Reading a minibinder interface, mutant by mutant

The binder covers a surface where isoleucine-bearing strands meet polar loops and the edges of nearby helices. The target is the Hahellaceae UPF0102 protein CME36_08435, or possibly one domain of it. All structures and binding effects here are predictions, and none come from measurements.

Target sequence: MAHNAEIGTSYERMAADHLRRSGLQIIEHNFRSRSGEIDLICIDQTTIVFVEVKMRSSDSFGGPAAAVTGAKQAKIKRCASFYLTMKNLHRCNCRFDVVAILDAGENPRIEWIQNAF

Starting binder, 74 residues: PINFEFHFPDQRDNLEALKLLAELEYMLEQGASREEAIAQKDKIVAHMREHGAEDQVDELEKEFAKALAEAEAQ

Computed backbone of the complex, before any changes:
């Protein structure tokens, strides 16, 4: 029996599996700092990829970047900066992706938006 | 999860070490054998010795042993 936290984790695992099948290596799950949190951190060849996972329950598709607010983007970027400094990776290239999961009943759809912000 | 912070002079070596560690963590999650996990850990150690992080090897070995014990207890 899944509880609410495990449902959110299920979508993050779904996103992680999708990214891994696409050739990314997942190096962090749910990284947290005082500045914010990042759902997934991955490596694509030599680029560090910070991923926000969004769950949508409506069929209102569209909206570029899956509508991550400017405030949320700022928190993610501050948290990413802390991560890069902590891991001595601040000279590496990075990008910010969104994985949007539309839960349309039994067949969730996954949209991976690279360089979303 | 293996709690370890690499300190290589070249950040590309940090990145490579993180890739190798992520693979090890995934192997442990998927139930890899003790021998497979040790072989992957040995790749990380070899990378550390080759790229100027040999002074960190003992700590990595300790964190690996802890992670392996946790995985085997599941």
């Amino acid at each position: 029996m899944a509880h609410n936290a495990e449902i959110g984790t299920s979508y993050e695992r779904m996103a992680a599996d999708h990214l891994r099948r696409s050739g990314l290596q997942i190096i962090e799950h749910n990284f947290r700092s005082r500045s914010g949190e990042i759902d997934l951190i991955c490596i694509d060849q030599t680029t560090i990829v910070f991923v926000e996972v969004k769950m949508r329950s409506s069929d209102s598709f569209g909206g570029p970047a899956a509508a991550v607010t400017g405030a949320k983007q700022a928190k993610i970027k501050r948290c990413a900066s802390f991560y890069l400094t902590m891991k001595n990776l601040h000279r590496c290239n990075c990008r910010f992706d969104v994985v949007a999961i539309l839960d349309a009943g039994e067949n969730p759809r996954i949209e991976w938006i690279q360089n979303a912000f | 999860p293996i709690n370890f912070e690499f300190h290589f002079p070249d950040q590309r070596d940090n990145l490579e070490a993180l890739k190798l560690l992520a693979e090890l963590e995934y192997m442990l999650e998927q139930g890899a054998s003790r021998e497979e996990a040790i072989a992957q850990k040995d790749k990380i150690v070899a990378h550390m010795r080759e790229h100027g992080a040999e002074d960190q090897v003992d700590e990595l070995e300790k964190e690996f042993a802890k992670a392996l014990a946790e995985a085997e207890a599941q």

The binder lays its first helix across this surface, with Q11 at the target's N88–C92 loop, L15 among target I43, T46, I48 and L89, and Y26 against target R20. Mutations are always in the binder. Each mutant is built from and compared with the best design so far, called the reference, which changes only when a mutant beats it.

Q: Is Q11E with A22G and I38E an upgrade over the reference?

A: No, it's a large predicted downgrade, with no reliable placement on the target. Glutamate lacks the donor group Q11 offers the target's loop, and helix-loosening glycine gives up A22's contact with target I27. Either could matter, as could I38E in the second helix, off the interface.

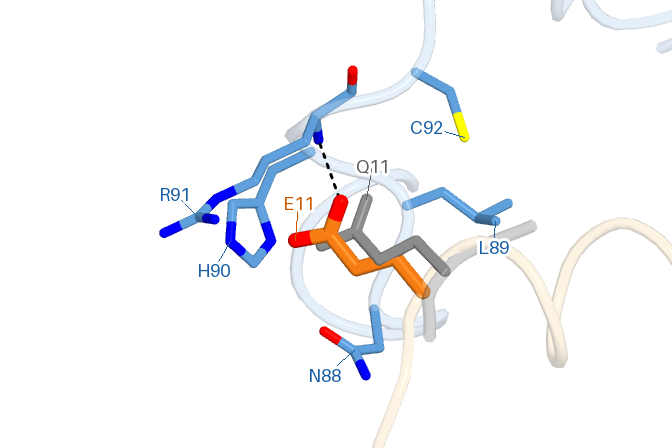
Q11E beside target N88–C92, with the old side chain gray, the new one orange and target residues blue. The close-ups each come from a single predicted structure, whose polar contacts are dashed; a bond that most other predictions lack is treated as absent in the text.

Q: How would F4Y with A22L change engagement with the target?

A: Predicted engagement weakens sharply, and the binder's position becomes uncertain. Loop residue F4 only grazes target K87, whereas A22 sits against target I27, where leucine may be too bulky.

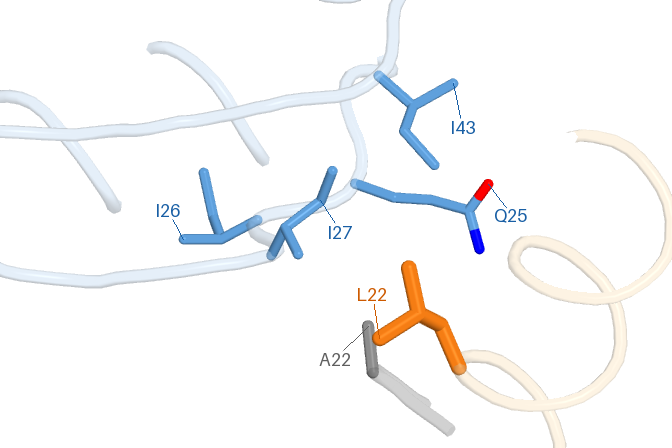
A22L near target Q25, I26, I27 and I43.

Q: Does Q11M with L15F strengthen binding?

A: No, predicted binding gets much weaker, with no dependable pose. Methionine cannot reproduce Q11's hydrogen bonds, and a rigid ring may not fit L15's place among the target's hydrophobic residues.

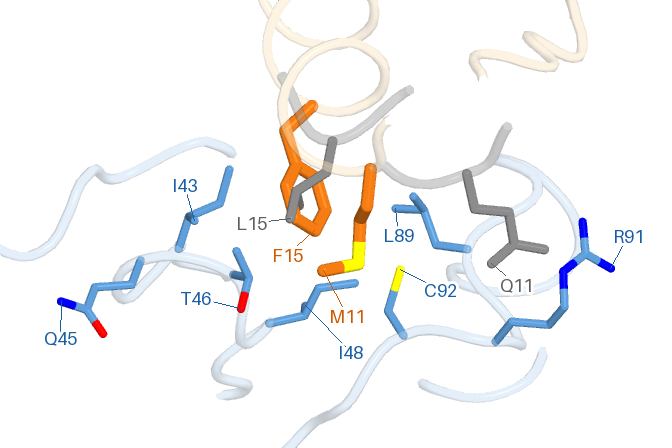
L15F and Q11M near target I43, T46, L89 and R91.

Q: Is F4M with A22F an upgrade?

A: No, it's a steep computed downgrade, again without a settled pose. Limited room beside target I27 would explain both larger replacements of A22, although each comes with a change at F4.

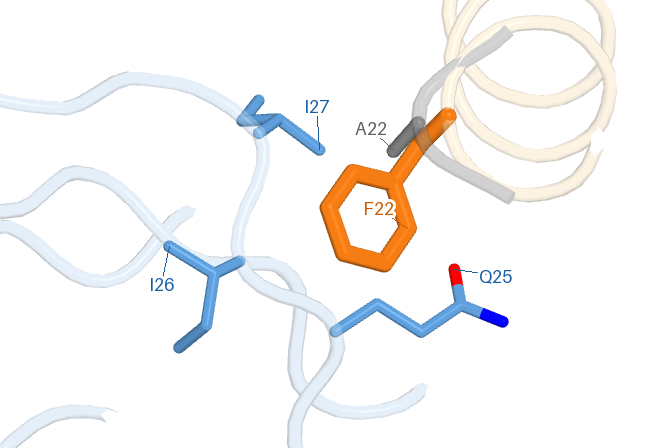
A22F near target Q25, I26 and I27.

Q: How would N14Q with E25D and A46E change engagement?

A: Modelled engagement weakens greatly, and no clear complex emerges. Lengthening N14 may disturb its hydrogen bond to the target's N88 backbone. E25 only brushes target I27 and A46 has no steady partner, but aspartate may destabilize the first helix.

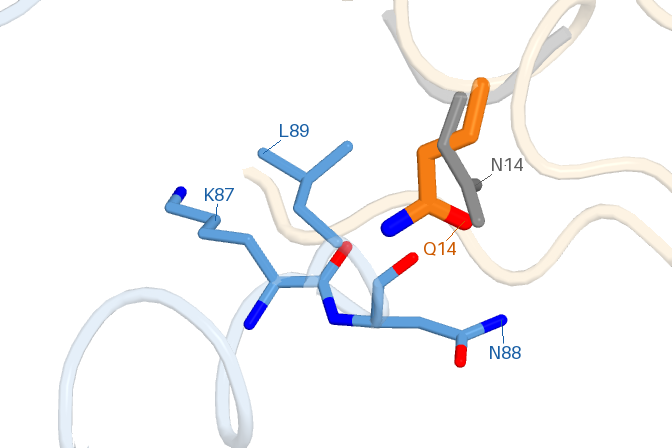
N14Q overlaid on the reference pose, near target K87, N88 and L89.

Q: Does E16I strengthen binding?

A: No, predicted binding gets far weaker and the pose is uncertain. E16, in the first helix, has no steady target partner, so contacts do not explain this.

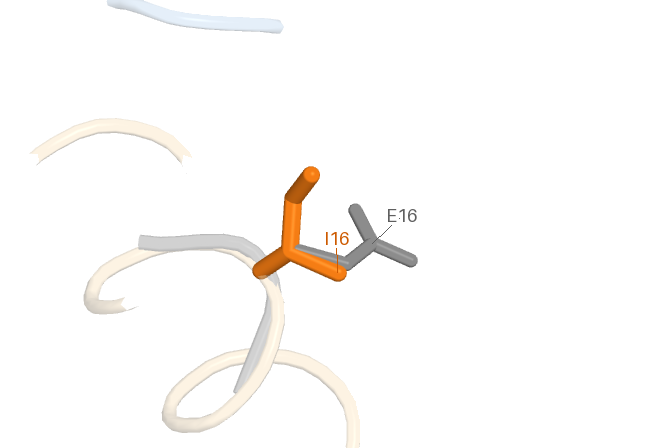
E16I overlaid on the reference pose, with no target residue close enough to draw.

Q: Is Q11P an upgrade?

A: No, it's predicted to be a sideways move, so Q11 stays. Proline packs against target N88 but gives up the hydrogen bonds to target N88, H90 and R91. Those bonds seem dispensable in this design, perhaps because proline is well suited to the start of a helix.

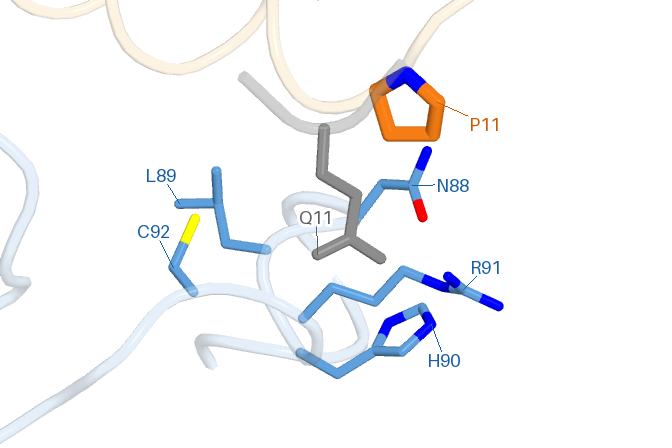
Q11P beside target N88–C92.

Q: How would F4L with F8Y and E25V change engagement?

A: Predicted engagement weakens, leaving no trustworthy pose. F4, F8 and E25 only skim target K87, N88 and I27, respectively, so their contacts offer little explanation.

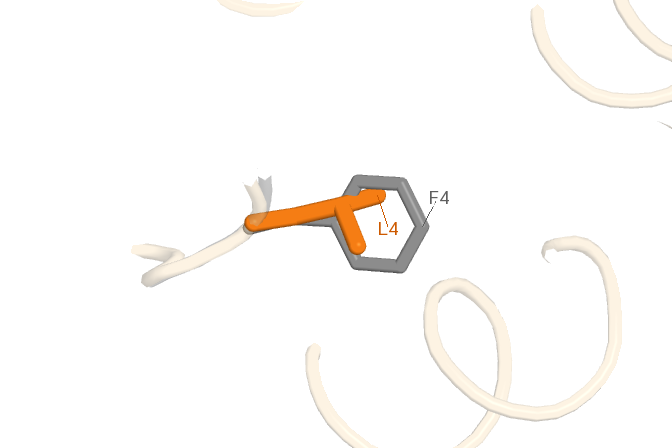
F4L overlaid on the reference pose, with no target residue close enough to draw.

Q: Does N14M with L15I and E23Q strengthen binding?

A: Yes, it strengthens predicted binding, and this mutant becomes the reference. M14 trades a hydrogen bond to the target's N88 backbone for packing on target K87 and L89, whose hydrocarbon portions suit methionine. I15 keeps target I43 and T46 while exchanging I48 and L89 for C92. Q23, unlike E23, lightly contacts target Q25.

Nearby, binder Q11 loses its hydrogen bonds to target N88 and H90 but packs on target C92 and bonds to its backbone, while binder L18 reaches target I27. The helix seems to seat differently, though no single mutation can take the credit.

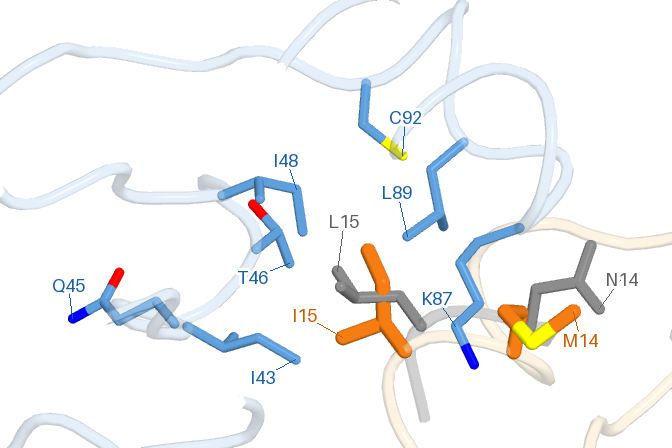
L15I and N14M near target I43, T46, K87, L89 and C92.

Q: Is M14S with Y26E an upgrade?

A: No, it's a large predicted downgrade. E26 replaces tyrosine's packing on target R20 with a salt bridge, but little S14 loses target K87 and scarcely reaches L89. Binder F8 also loses a backbone hydrogen bond to target N88, and binder L18 leaves target I27. The new charge pair apparently cannot repay these losses.

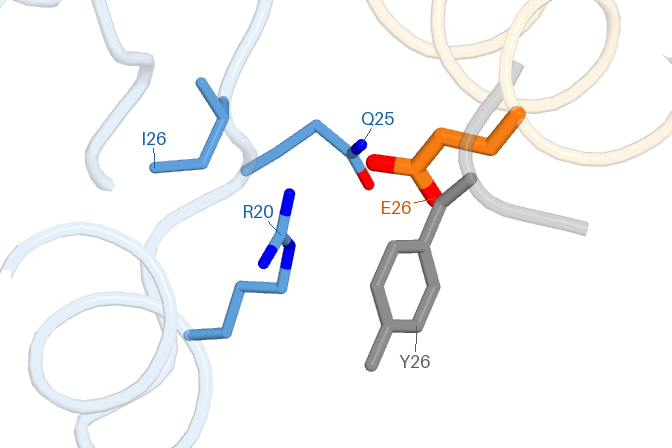
Y26E near target R20, Q25 and I26.

Q: How would F8L with I15E and K19R change engagement?

A: Computed engagement drops steeply, with no reliable pose. Glutamate puts a charge where I15 packs on target I43, T46 and C92, a plausible cost. Arginine may also upset K19's packing on target Q25 and I43 and its hydrogen bond to the target's Q45 backbone.

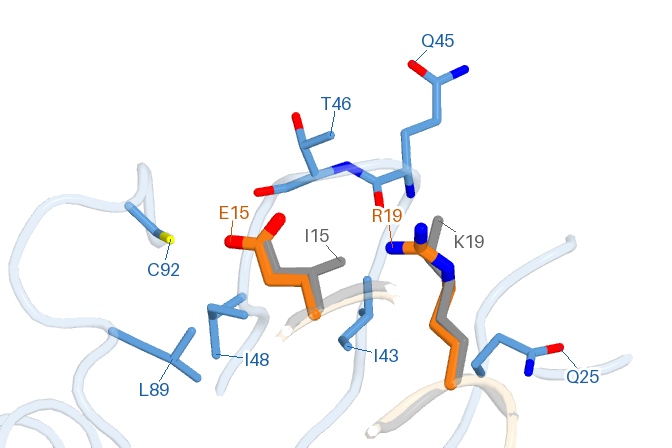
I15E and K19R overlaid on the reference pose, near target Q25, I43, Q45 and T46.

Q: Does F8Q with L18F and Y26E strengthen binding?

A: No, predicted binding gets much weaker, and the placement is unresolved. Phenylalanine may crowd L18's spot against target I27, while the ring on target R20 is removed. F8 bonds to target N88 through its backbone, so its side chain's role is unclear.

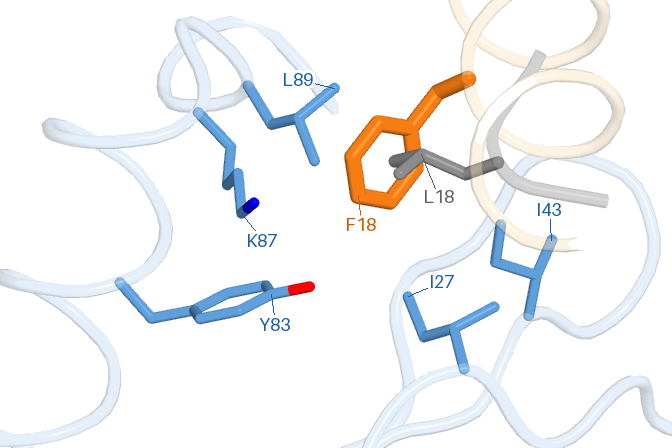
L18F near target I27, I43, Y83, K87 and L89.

Q: Is Q11H with I15S and Y26M an upgrade?

A: No, it's a major modelled downgrade, without a convincing pose. Serine probably underfills I15's site beside target I43, but Q11's bond to target C92 and Y26's packing on target R20 are also at stake.

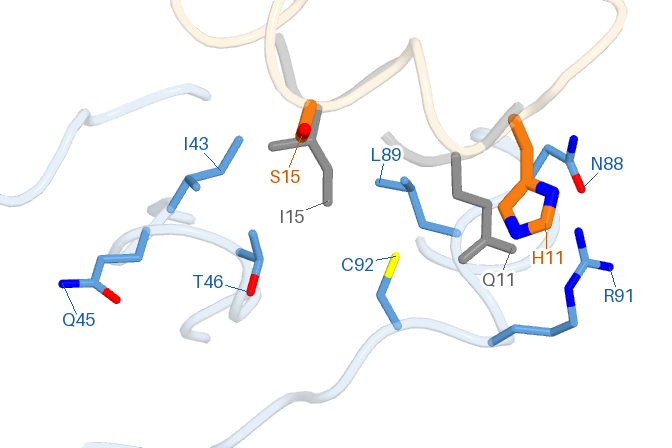
I15S and Q11H overlaid on the reference pose, near target I43, T46, R91 and C92.

Q: How would Q11R with Y26H change engagement?

A: It weakens predicted engagement. H26 still packs on target R20, and R11 on target R91 and C92. However, position 11 loses target N88, L89 and the C92 backbone bond, and binder F8 loses its bond to target N88. Arginine may fit this loop poorly, though it is not tested alone.

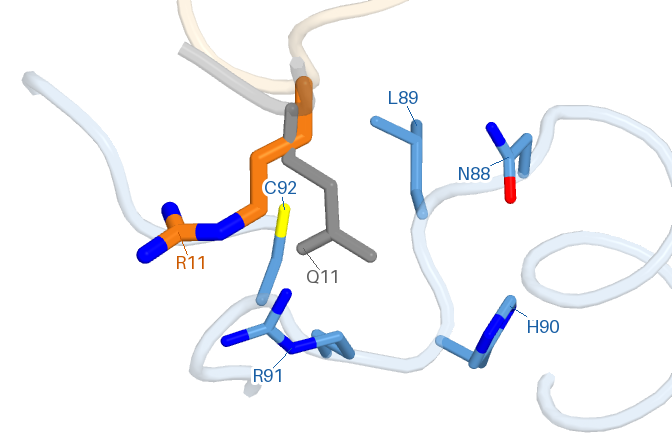
Q11R beside target N88–C92.

Q: Does E5A with I15V and K19R strengthen binding?

A: No, predicted binding falls sharply, with no settled pose. Loop residue E5 hardly meets target M86 and K87. Valine may fall short of I15's partners, or arginine may disturb K19's bond to target Q45.

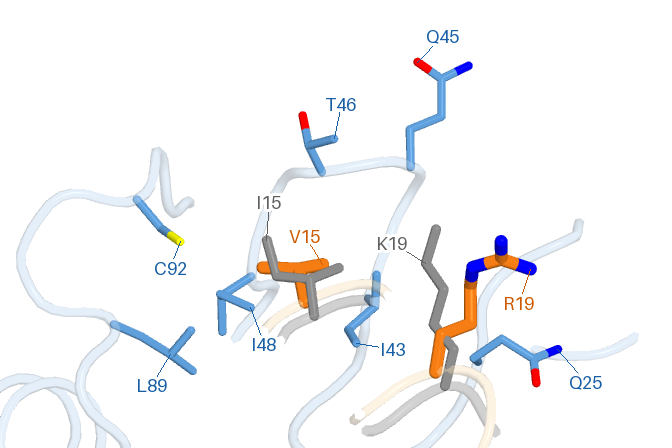
I15V and K19R near target Q25, I43, Q45, T46 and C92.

Q: Is I15L with L18A and E29D an upgrade?

A: No, it's a large computed downgrade, and the pose is doubtful. E29 only skirts target R13 and R20, and the starting design docks with leucine at 15. That casts suspicion on L18A, which may leave a gap beside target I27, without proving it responsible.

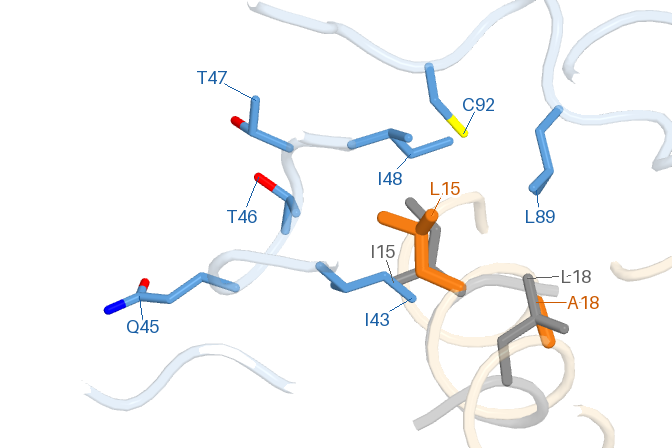
I15L and L18A near target I43, T46, I48 and L89.

Q: How would P1Q with P9K change engagement?

A: It strengthens predicted engagement, and both loop mutations enter the reference. P9 only grazes target N88, whereas K9 hydrogen-bonds to it through the binder's backbone. Replacing proline frees a backbone NH and lets the loop adjust, which may explain the gain. Position 1 has no steady contact before or after.

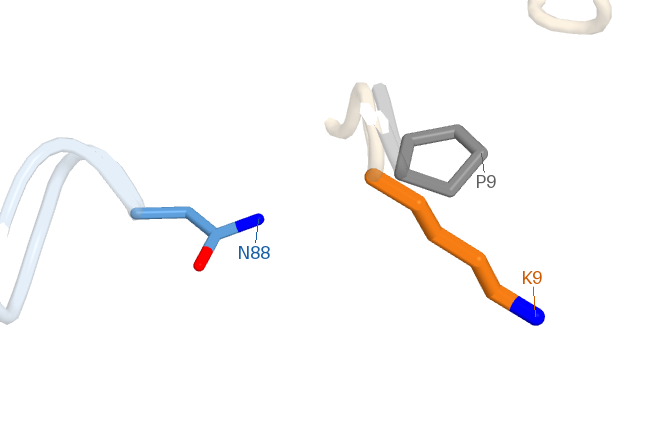
P9K beside target N88.

Q: Does Q11P strengthen binding in the current reference?

A: No, predicted binding gets much weaker. Proline gives up packing on target R91 and the bond to the target's C92 backbone, only skimming the loop, and binder I15 also loses target C92. Since Q11P is neutral in the starting design, the current arrangement appears to depend more on glutamine.

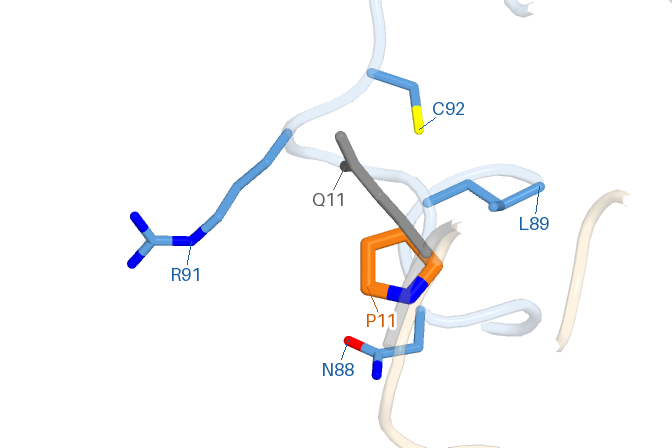
Q11P near target N88, L89, R91 and C92.

Q: Is H47F an upgrade?

A: Yes, it's a predicted upgrade and becomes the reference. Neither side chain at this second-helix position steadily touches the target, so contacts do not explain it. Better packing within the binder is one possibility.

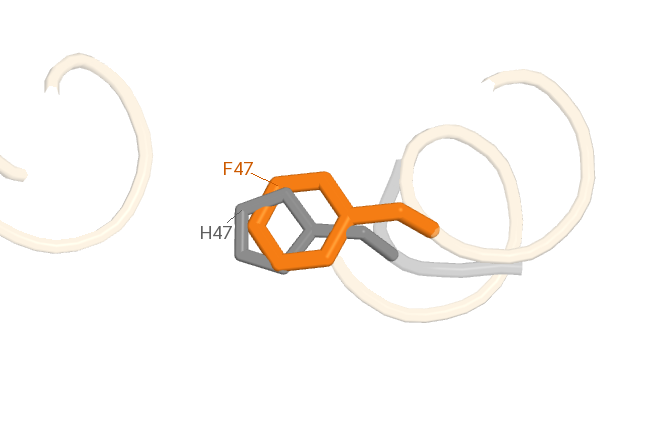
H47F, with no target residue close enough to draw.

The best design carries P1Q, P9K, N14M, L15I, E23Q and H47F. It has a confidently modelled interface and is predicted to bind far better than the start. In this complex, binder Q1 also packs on target H3, and binder Q23 hydrogen-bonds to target Q25.

Final binder: QINFEFHFKDQRDMIEALKLLAQLEYMLEQGASREEAIAQKDKIVAFMREHGAEDQVDELEKEFAKALAEAEAQ

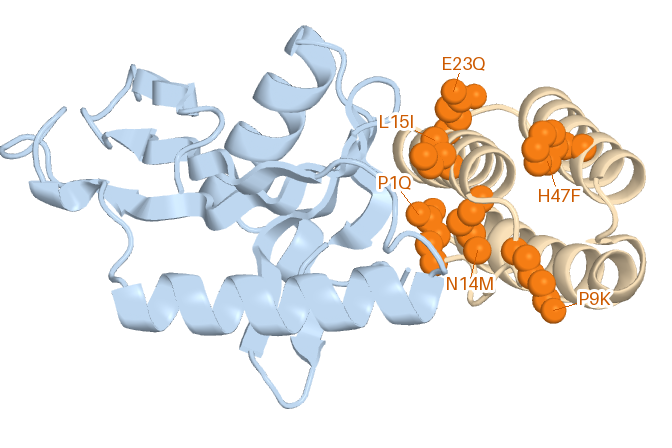
The final complex, with the target pale blue, the binder pale orange and side chains that differ from the start as orange spheres.

For this target, the predictions favor a helix with a hydrophobic middle: binder M14 on target K87 and L89, I15 among target I43, T46, L89 and C92, and L18 and small A22 against target I27. Around it, they favor binder Q11 bonding to the target's R91 and C92 backbone, K19 reaching the target's Q45 backbone, Y26 lying on target R20, and a loop whose backbone meets target N88 at binder positions 8 and 9.

They disfavor proline at 11 once these contacts are in place, and replacing E16 with isoleucine. More tentatively, because the mutations come in groups, they disfavor serine at 14, small or charged residues at 15, aromatic bulk at 15, 18 or 22, arginine at 19, and trading the ring at 26 for a salt bridge.